Q: The target is a transcriptional regulator from the Terrabacteria group.

Target sequence: MRTNFDDGLPIFQQIAEMFEDDILTGVYNEEEEVISTTQFAITFQINPATAVKGIALLVNEGVLYKKIGLGMYVVAKGAKLIVMKKRRERLMTIFTS

Starting binder sequence: SEAAKVAHARRAVPHYSRLHQGFLENVRRAAGTLSEEREEDNREVDEDFREFLEMLRRLIEAA

Backbone model:
């Protein structure tokens, strides 16, 4: 659900983690449309550009994809596996730096 | 700093434990309705959760 913005991570990364958590727990399942960046920014009182940046991270990692004219969707296969792999990589960077 | 790393790990354990339980609850709710491929993916994700939590606990204990 909503993360605490004082976790020491950049806000755009905390936004990405909010979506990742929702995917892992089944709030969003494979092929489901996620909340739009505009609606997310309004709902959570986040700078729209920062919300776009957070969601773009997930698109670049292959967790979400854009259907032109429709919105953003969870990829059909392996979304949870991708999420866990990327989350581990980010945390390992913290612990090895 | 090492203190910051330990503090992060200490916060991460309860967060990931709750997330793992939420994941397991979702798997249990969907039991019997998923393809074999998705069930295999879920078992792999469960393994990843367990390994990751073990790693975090070891980091805390080593501090």
């Amino acid at each position: 659900m909503r993360t605490n913005f004082d976790d020491g991570l950049p806000i755009f990364q905390q936004i990405a983690e909010m979506f990742e958590d929702d995917i892992l727990t089944g709030v969003y399942n494979e092929e489901e449309e996620v909340i739009s960046t505009t609606q997310f920014a309004i709902t959570f009182q986040i700078n729209p550009a920062t919300a776009v940046k957070g969601i773009a991270l997930l698109v670049n990692e292959g967790v979400l994809y854009k259907k032109i004219g429709l919105g953003m969707y969870v990829v059909a296969k392996g979304a949870k596996l991708i999420v866990m792999k990327k989350r581990r990589e980010r945390l390992m960077t913290i612990f090895t730096s | 700093s090492e203190a910051a790393k330990v503090a992060h790990a200490r916060r991460a354990v309860p967060h990931y434990s709750r997330l793992h339980q939420g994941f397991l609850e979702n798997v249990r709710r969907a039991a019997g309705t998923l393809s074999e491929e998705r069930e295999e993916d879920n078992r792999e994700v469960d393994e990843d959760f367990r390994e990751f939590l073990e790693m975090l606990r070891r980091l805390i204990e080593a501090a």

A: All structures and binding effects discussed here are predicted by computation, not measured in a laboratory.

Q: What does Tyr16Gln do in the binder's first helix?

A: It is predicted to weaken binding greatly. Tyr16 hydrogen-bonds to target Arg87 and lies against both Arg87 and Leu91. With glutamine, the binder cannot be placed reliably. Glutamine can also form hydrogen bonds, so the ring's reach and broad surface probably matter.

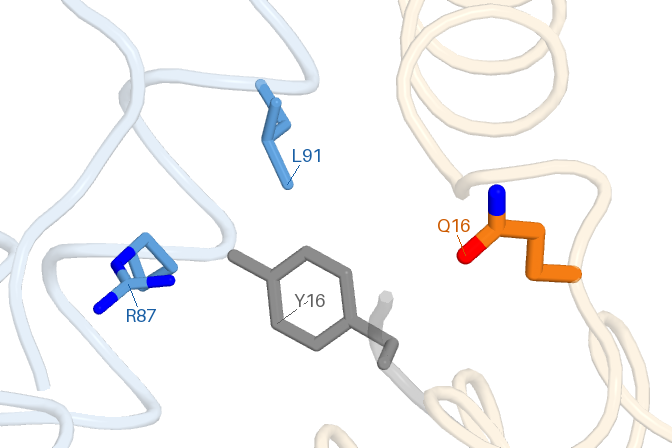
Tyr16Gln overlaid on the parent pose, with the old side chain gray, the new one orange, and target Arg87 and Leu91 blue. These views use one predicted model apiece and draw its polar contacts as dashes; some don't hold up in repeat predictions, and the text doesn't count them.

Q: What about Phe23Leu with Glu37Asp?

A: The pair underperforms in silico. Position 23 still touches target Lys80, and position 37 keeps its salt bridge to target Lys77, though binder Ala9 loses target Phe95. The smaller side chains may reach their partners less comfortably.

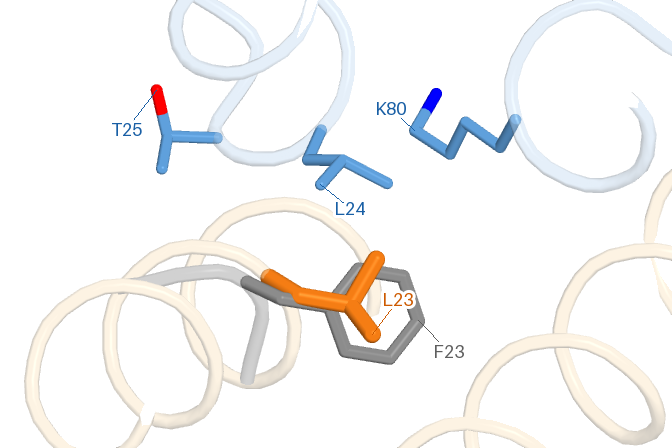
Phe23Leu beside target Leu24, Thr25 and Lys80.

Q: And Phe23Trp with Glu37Lys?

A: This is computed to be strongly unfavorable, and no dependable complex emerges. Lysine puts a positive charge where glutamate pairs with target Lys77, while tryptophan may crowd target Lys80. Either could be responsible.

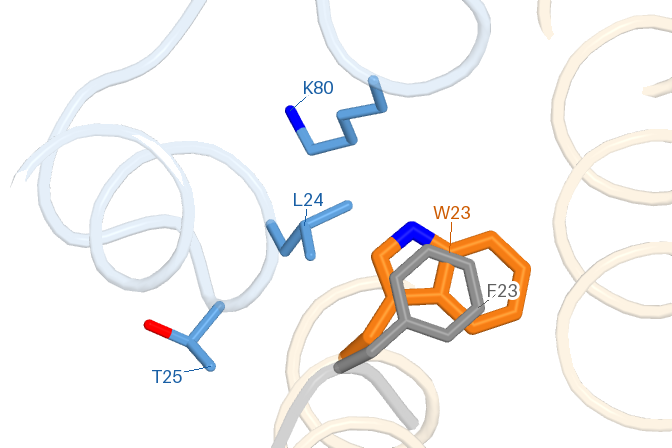
Phe23Trp beside target Leu24, Thr25 and Lys80.

Q: How does Arg38Pro fare in the second helix?

A: It is expected to give a weaker binder. Arg38 rests against target Glu30, whereas proline finds no lasting partner, and binder Phe52 loses target Arg88. Lacking a backbone amide hydrogen, proline may also disturb the helix.

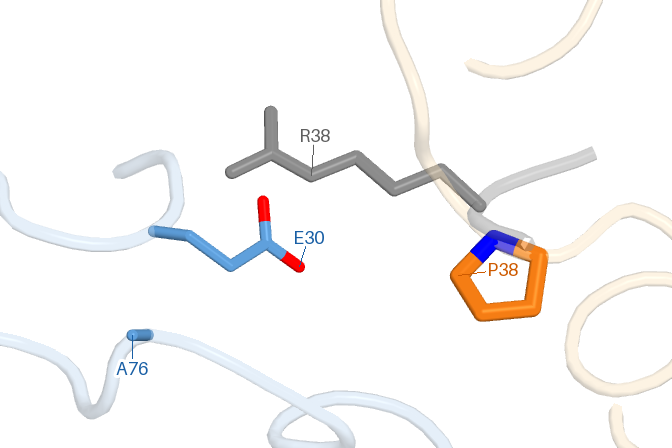
Arg38Pro with target Glu30 and Ala76.

Q: What happens with Leu19Met and Asp41Ala?

A: The variant is far inferior by the score. Met19 keeps leucine's contacts with target Asp21 and Leu24 and adds Thr25. However, Ala41 only grazes target Leu81, which aspartate leans on, and binder Ala9 and Arg38 lose target Phe95 and Glu30, respectively. These losses may outweigh the added surface.

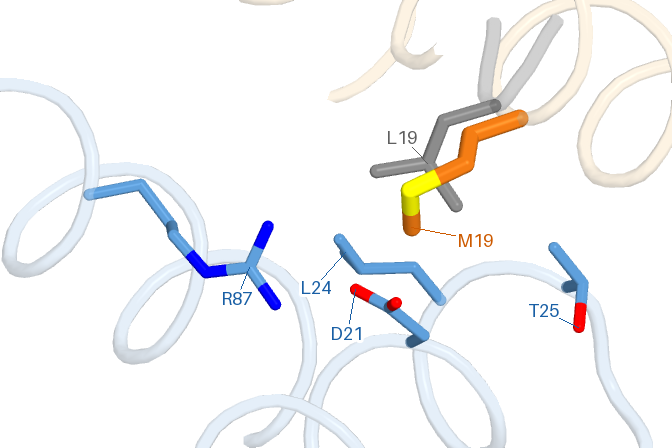
Leu19Met among target Asp21, Leu24, Thr25 and Arg87.

Q: How about Ala9Lys with Phe52Trp?

A: Together they are predicted to weaken binding sharply, leaving the binder's placement uncertain. In the parent sequence, Ala9 meets target Phe95, and Phe52 meets target Arg88 and Leu91. Both replacements are larger, so crowding of this mostly nonpolar patch is plausible.

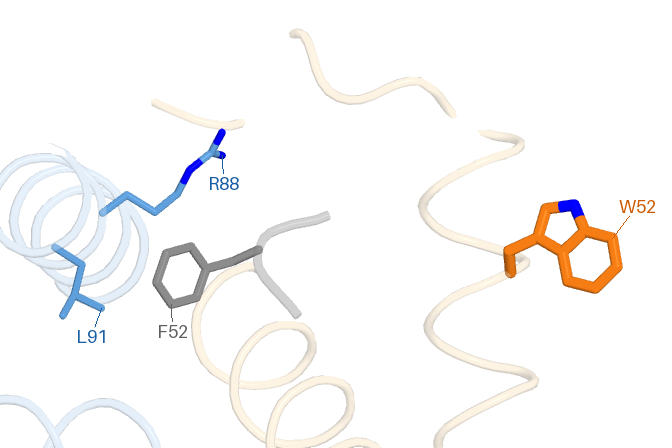
Phe52Trp overlaid on the parent pose, near target Arg88 and Leu91.

Q: What if Phe23Leu comes with Glu44Arg?

A: That is computed to be unfavorable. Positions 23 and 44 still touch target Lys80 and Leu81, respectively, but binder Leu19 loses target Leu24. Arginine may be poorly suited to this lysine-rich target helix, although the missing ring could also contribute.

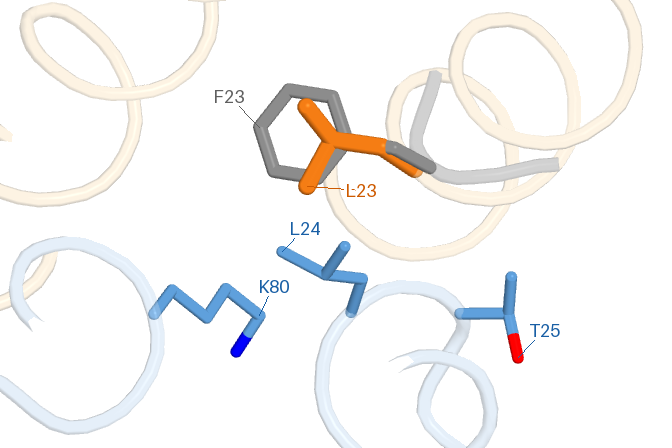
Phe23Leu with target Leu24, Thr25 and Lys80.

Q: And Asp41Arg with Leu56Ala?

A: This variant underperforms badly in silico. Position 41 moves from target Leu81 to Lys77, bringing positive charges together. Ala56 loses leucine's contact with target Phe95 and merely brushes Leu91, while binder Lys5 also leaves Phe95. Repulsion and lost nonpolar contact are both likely costs, despite a new hydrogen bond from binder His15 to target Asp21.

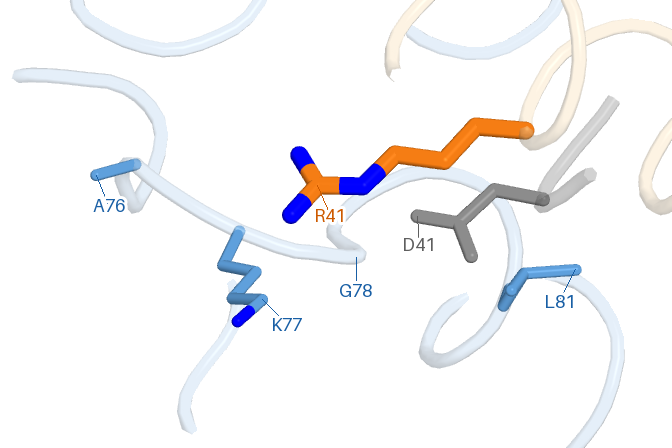
Asp41Arg near target Ala76, Lys77, Gly78 and Leu81.

Q: What does Asp48Ile do?

A: It is predicted to strengthen binding, and it joins the parent sequence. Asp48 touches target Met84 and forms a salt bridge with Arg88; isoleucine nestles against both. Binder Glu51 and Phe52 lose target Arg88, but binder Glu44 gains a salt bridge to target Lys85, and binder Val45 reaches target Met84. A nonpolar side chain seems to suit the methionine and the arginine's hydrocarbon stem enough to offset the lost charge pairing.

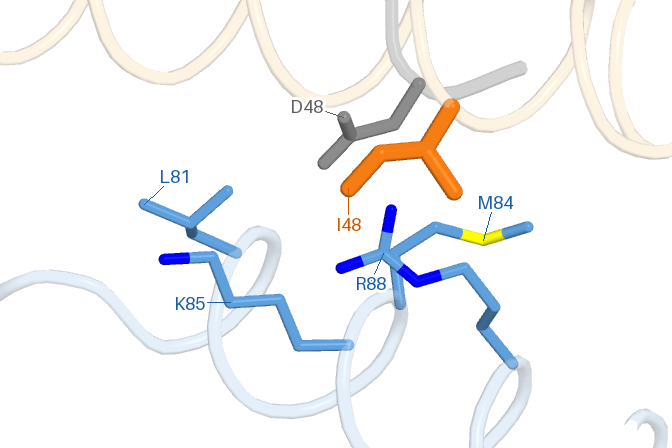
Asp48Ile among target Leu81, Met84, Lys85 and Arg88.

Q: From that parent sequence, what about Asn26Gln with Ile48Glu?

A: The result is inferior by the score. Gln26 keeps target Thr25 and adds Gly26, while binder Glu48 and Glu51 both form salt bridges with target Arg88. Yet binder His8, Tyr16 and Leu19 lose target Phe95, Leu91 and Leu24, respectively. This fits a preference for nonpolar contact at position 48, though the trial does not separate the mutations.

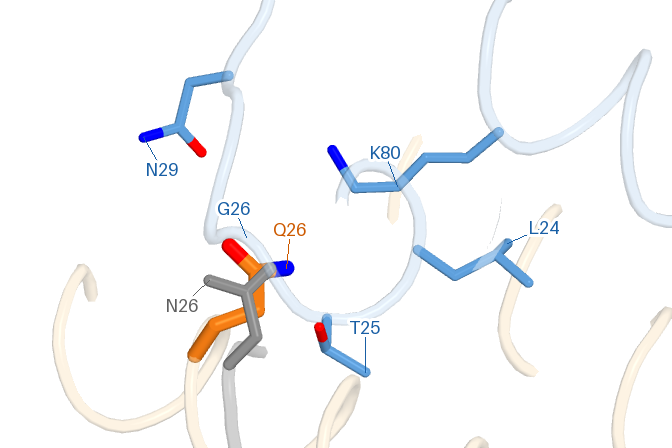
Asn26Gln near target Leu24, Thr25, Gly26, Asn29 and Lys80.

Q: How do His20Phe and Gln21Arg fare?

A: They are computed to be highly unfavorable, with no trustworthy bound arrangement. Neither original residue consistently touches the target, so the contacts do not explain this result.

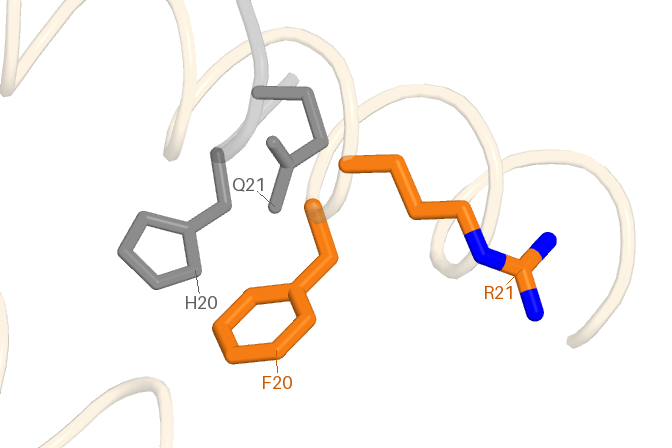
His20Phe and Gln21Arg overlaid on the parent pose, with no target residue close enough to draw.

Q: What about Val45Tyr with Phe49Val?

A: This is expected to be a much weaker binder. Tyr45 keeps target Lys80 and Met84 but trades Leu81 for Leu24, and Val49 no longer reaches target Met84. Binder Tyr16, Asn26 and Arg38 also shed contacts. Moving the bulk along by one helical turn may change how the binder sits.

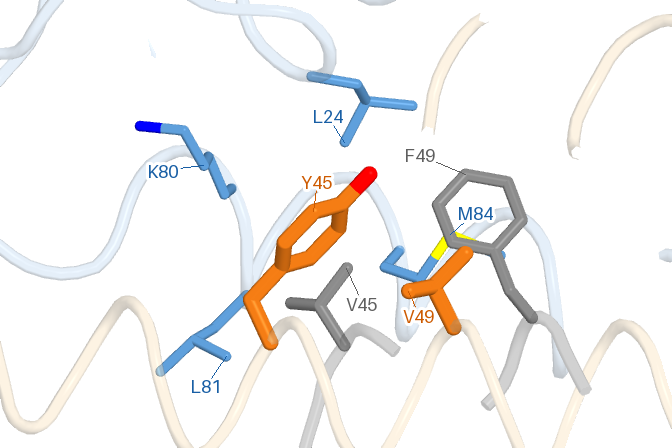
Val45Tyr and Phe49Val with target Leu24, Lys80, Leu81 and Met84.

Q: And Phe52Ile with Leu59Val?

A: The pair outperforms the parent sequence in silico, and both mutations are carried forward. Position 52 keeps target Leu91 and exchanges Phe95 for Arg88, while position 59 stays on target Phe95. Binder Glu51 regains its salt bridge to target Arg88, and binder Ile48 and Met55 add target Lys85 and Leu91, respectively. Smaller nonpolar side chains may let the helices fit more closely, though neither mutation can be credited alone.

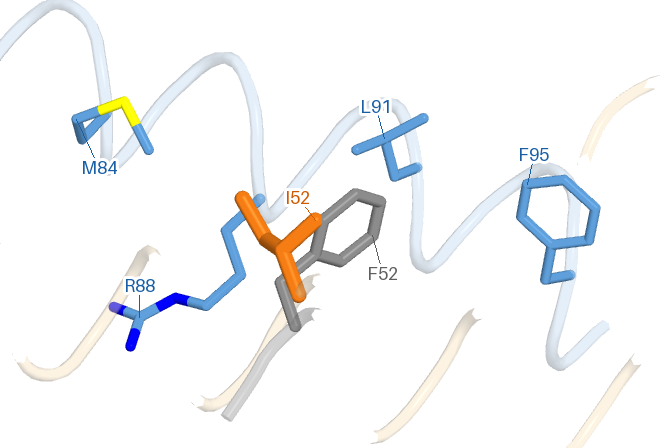
Phe52Ile among target Met84, Arg88, Leu91 and Phe95.

Q: What does Glu51Asn do?

A: Predicted binding is essentially unchanged, and the parent sequence keeps Glu51. Asparagine gives up the salt bridge and only skims target Arg88. That bridge apparently adds little, perhaps because water competes for both charges.

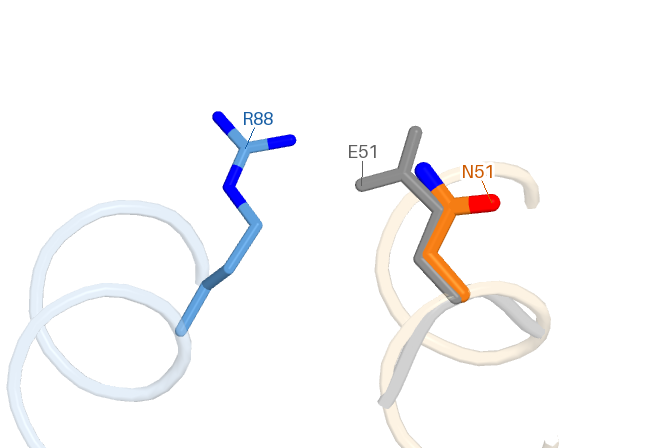
Glu51Asn beside target Arg88.

Q: How about Asn26Gln with Val45Ile?

A: The variant is about level by the score, and neither mutation is kept. Gln26 holds target Thr25 but loses Gly26. Like valine, Ile45 touches target Lys80, Leu81 and Met84, suggesting room for a slightly larger branched side chain.

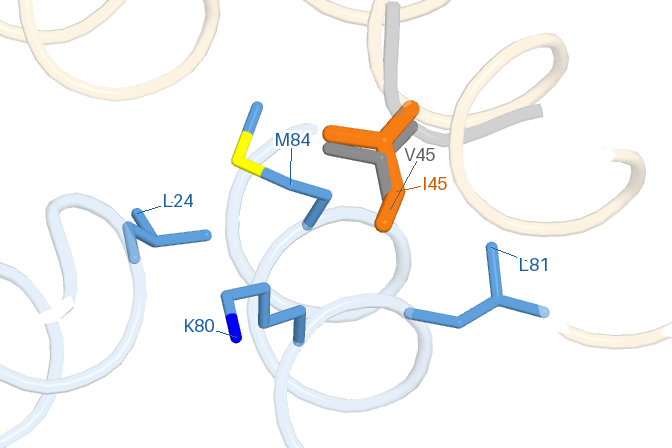
Val45Ile with target Leu24, Lys80, Leu81 and Met84.

Q: What happens with Arg38Tyr and Val45Gln?

A: Binding is predicted to weaken greatly. Tyrosine loses arginine's contact with target Glu30 and its hydrogen bond to the backbone of target Ala76. Gln45 loses target Met84, and binder Phe23 and Asn26 part from target Lys80 and Thr25, respectively. Tyrosine may lack arginine's flexible reach, and a polar amide may fit poorly beside methionine.

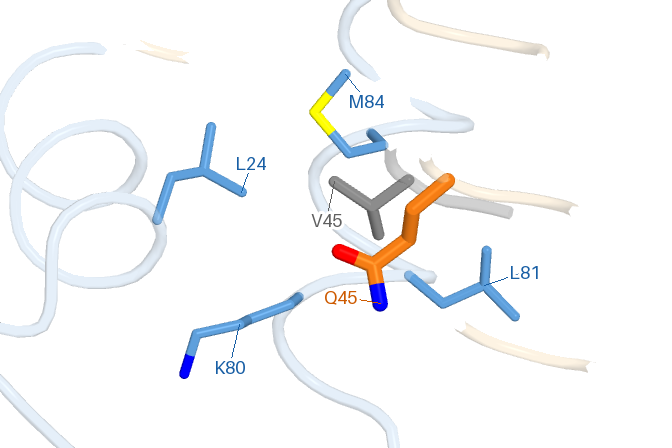
Val45Gln with target Leu24, Lys80, Leu81 and Met84.

Q: And Tyr16Asp with Asn26Gln?

A: This is computed to be very unfavorable, and the complex cannot be modelled with confidence. Aspartate removes the ring that covers target Arg87 and Leu91, while glutamine lengthens the side chain beside target Thr25 and Gly26. Losing the ring is the likelier cause, since Tyr16Gln alone is similarly damaging and Asn26Gln also appears in a neutral trial.

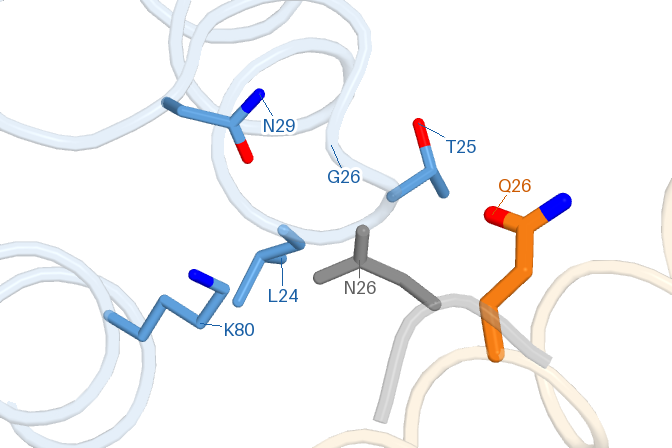
Asn26Gln overlaid on the parent pose, near target Leu24, Thr25, Gly26, Asn29 and Lys80.

Q: Which design ranks best overall?

A: The one carrying Asp48Ile, Phe52Ile and Leu59Val. It is expected to be a much stronger binder than the starting design, and its interface is predicted with confidence.

Its sequence: SEAAKVAHARRAVPHYSRLHQGFLENVRRAAGTLSEEREEDNREVDEIFREILEMLRRVIEAA

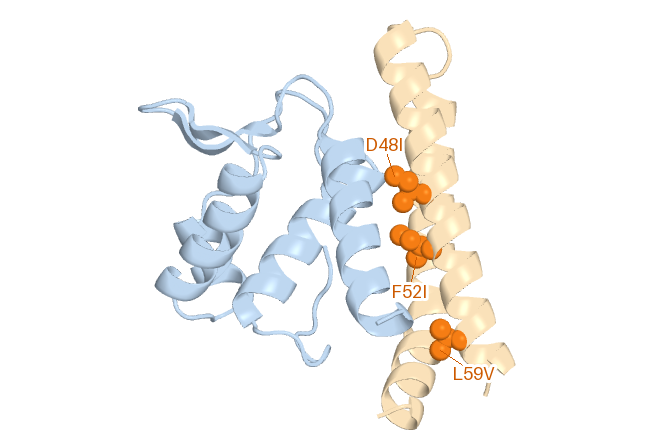
The whole final complex, with the target pale blue, the binder pale orange, and the side chains that differ from the start as orange spheres.

Q: What does this target want from a binder?

A: The predictions favor a nonpolar stripe along the binder's second helix, facing target Leu81, Met84, Leu91 and Phe95. That means valine or isoleucine at binder position 45, isoleucine at 48, and Ile52 together with Val59, supported by Phe49, Met55 and Leu56.

On the first helix, they favor Tyr16 against target Arg87 and Leu91, with Leu19 and Phe23 beside target Leu24. Among the binder's charged residues, Arg38 suits target Glu30 and Ala76, and Glu37 and Glu44 suit target Lys77 and Lys85, while Glu51's salt bridge appears dispensable.

They disfavor small polar replacements for binder Tyr16 and proline at 38. Paired mutations, where the cause is less certain, also argue against positive charges at binder positions 37, 41 and 44, much bulkier residues at 9, 23, 45 and 52, smaller ones at 23, 49 and 56, and replacing His20 and Gln21 together.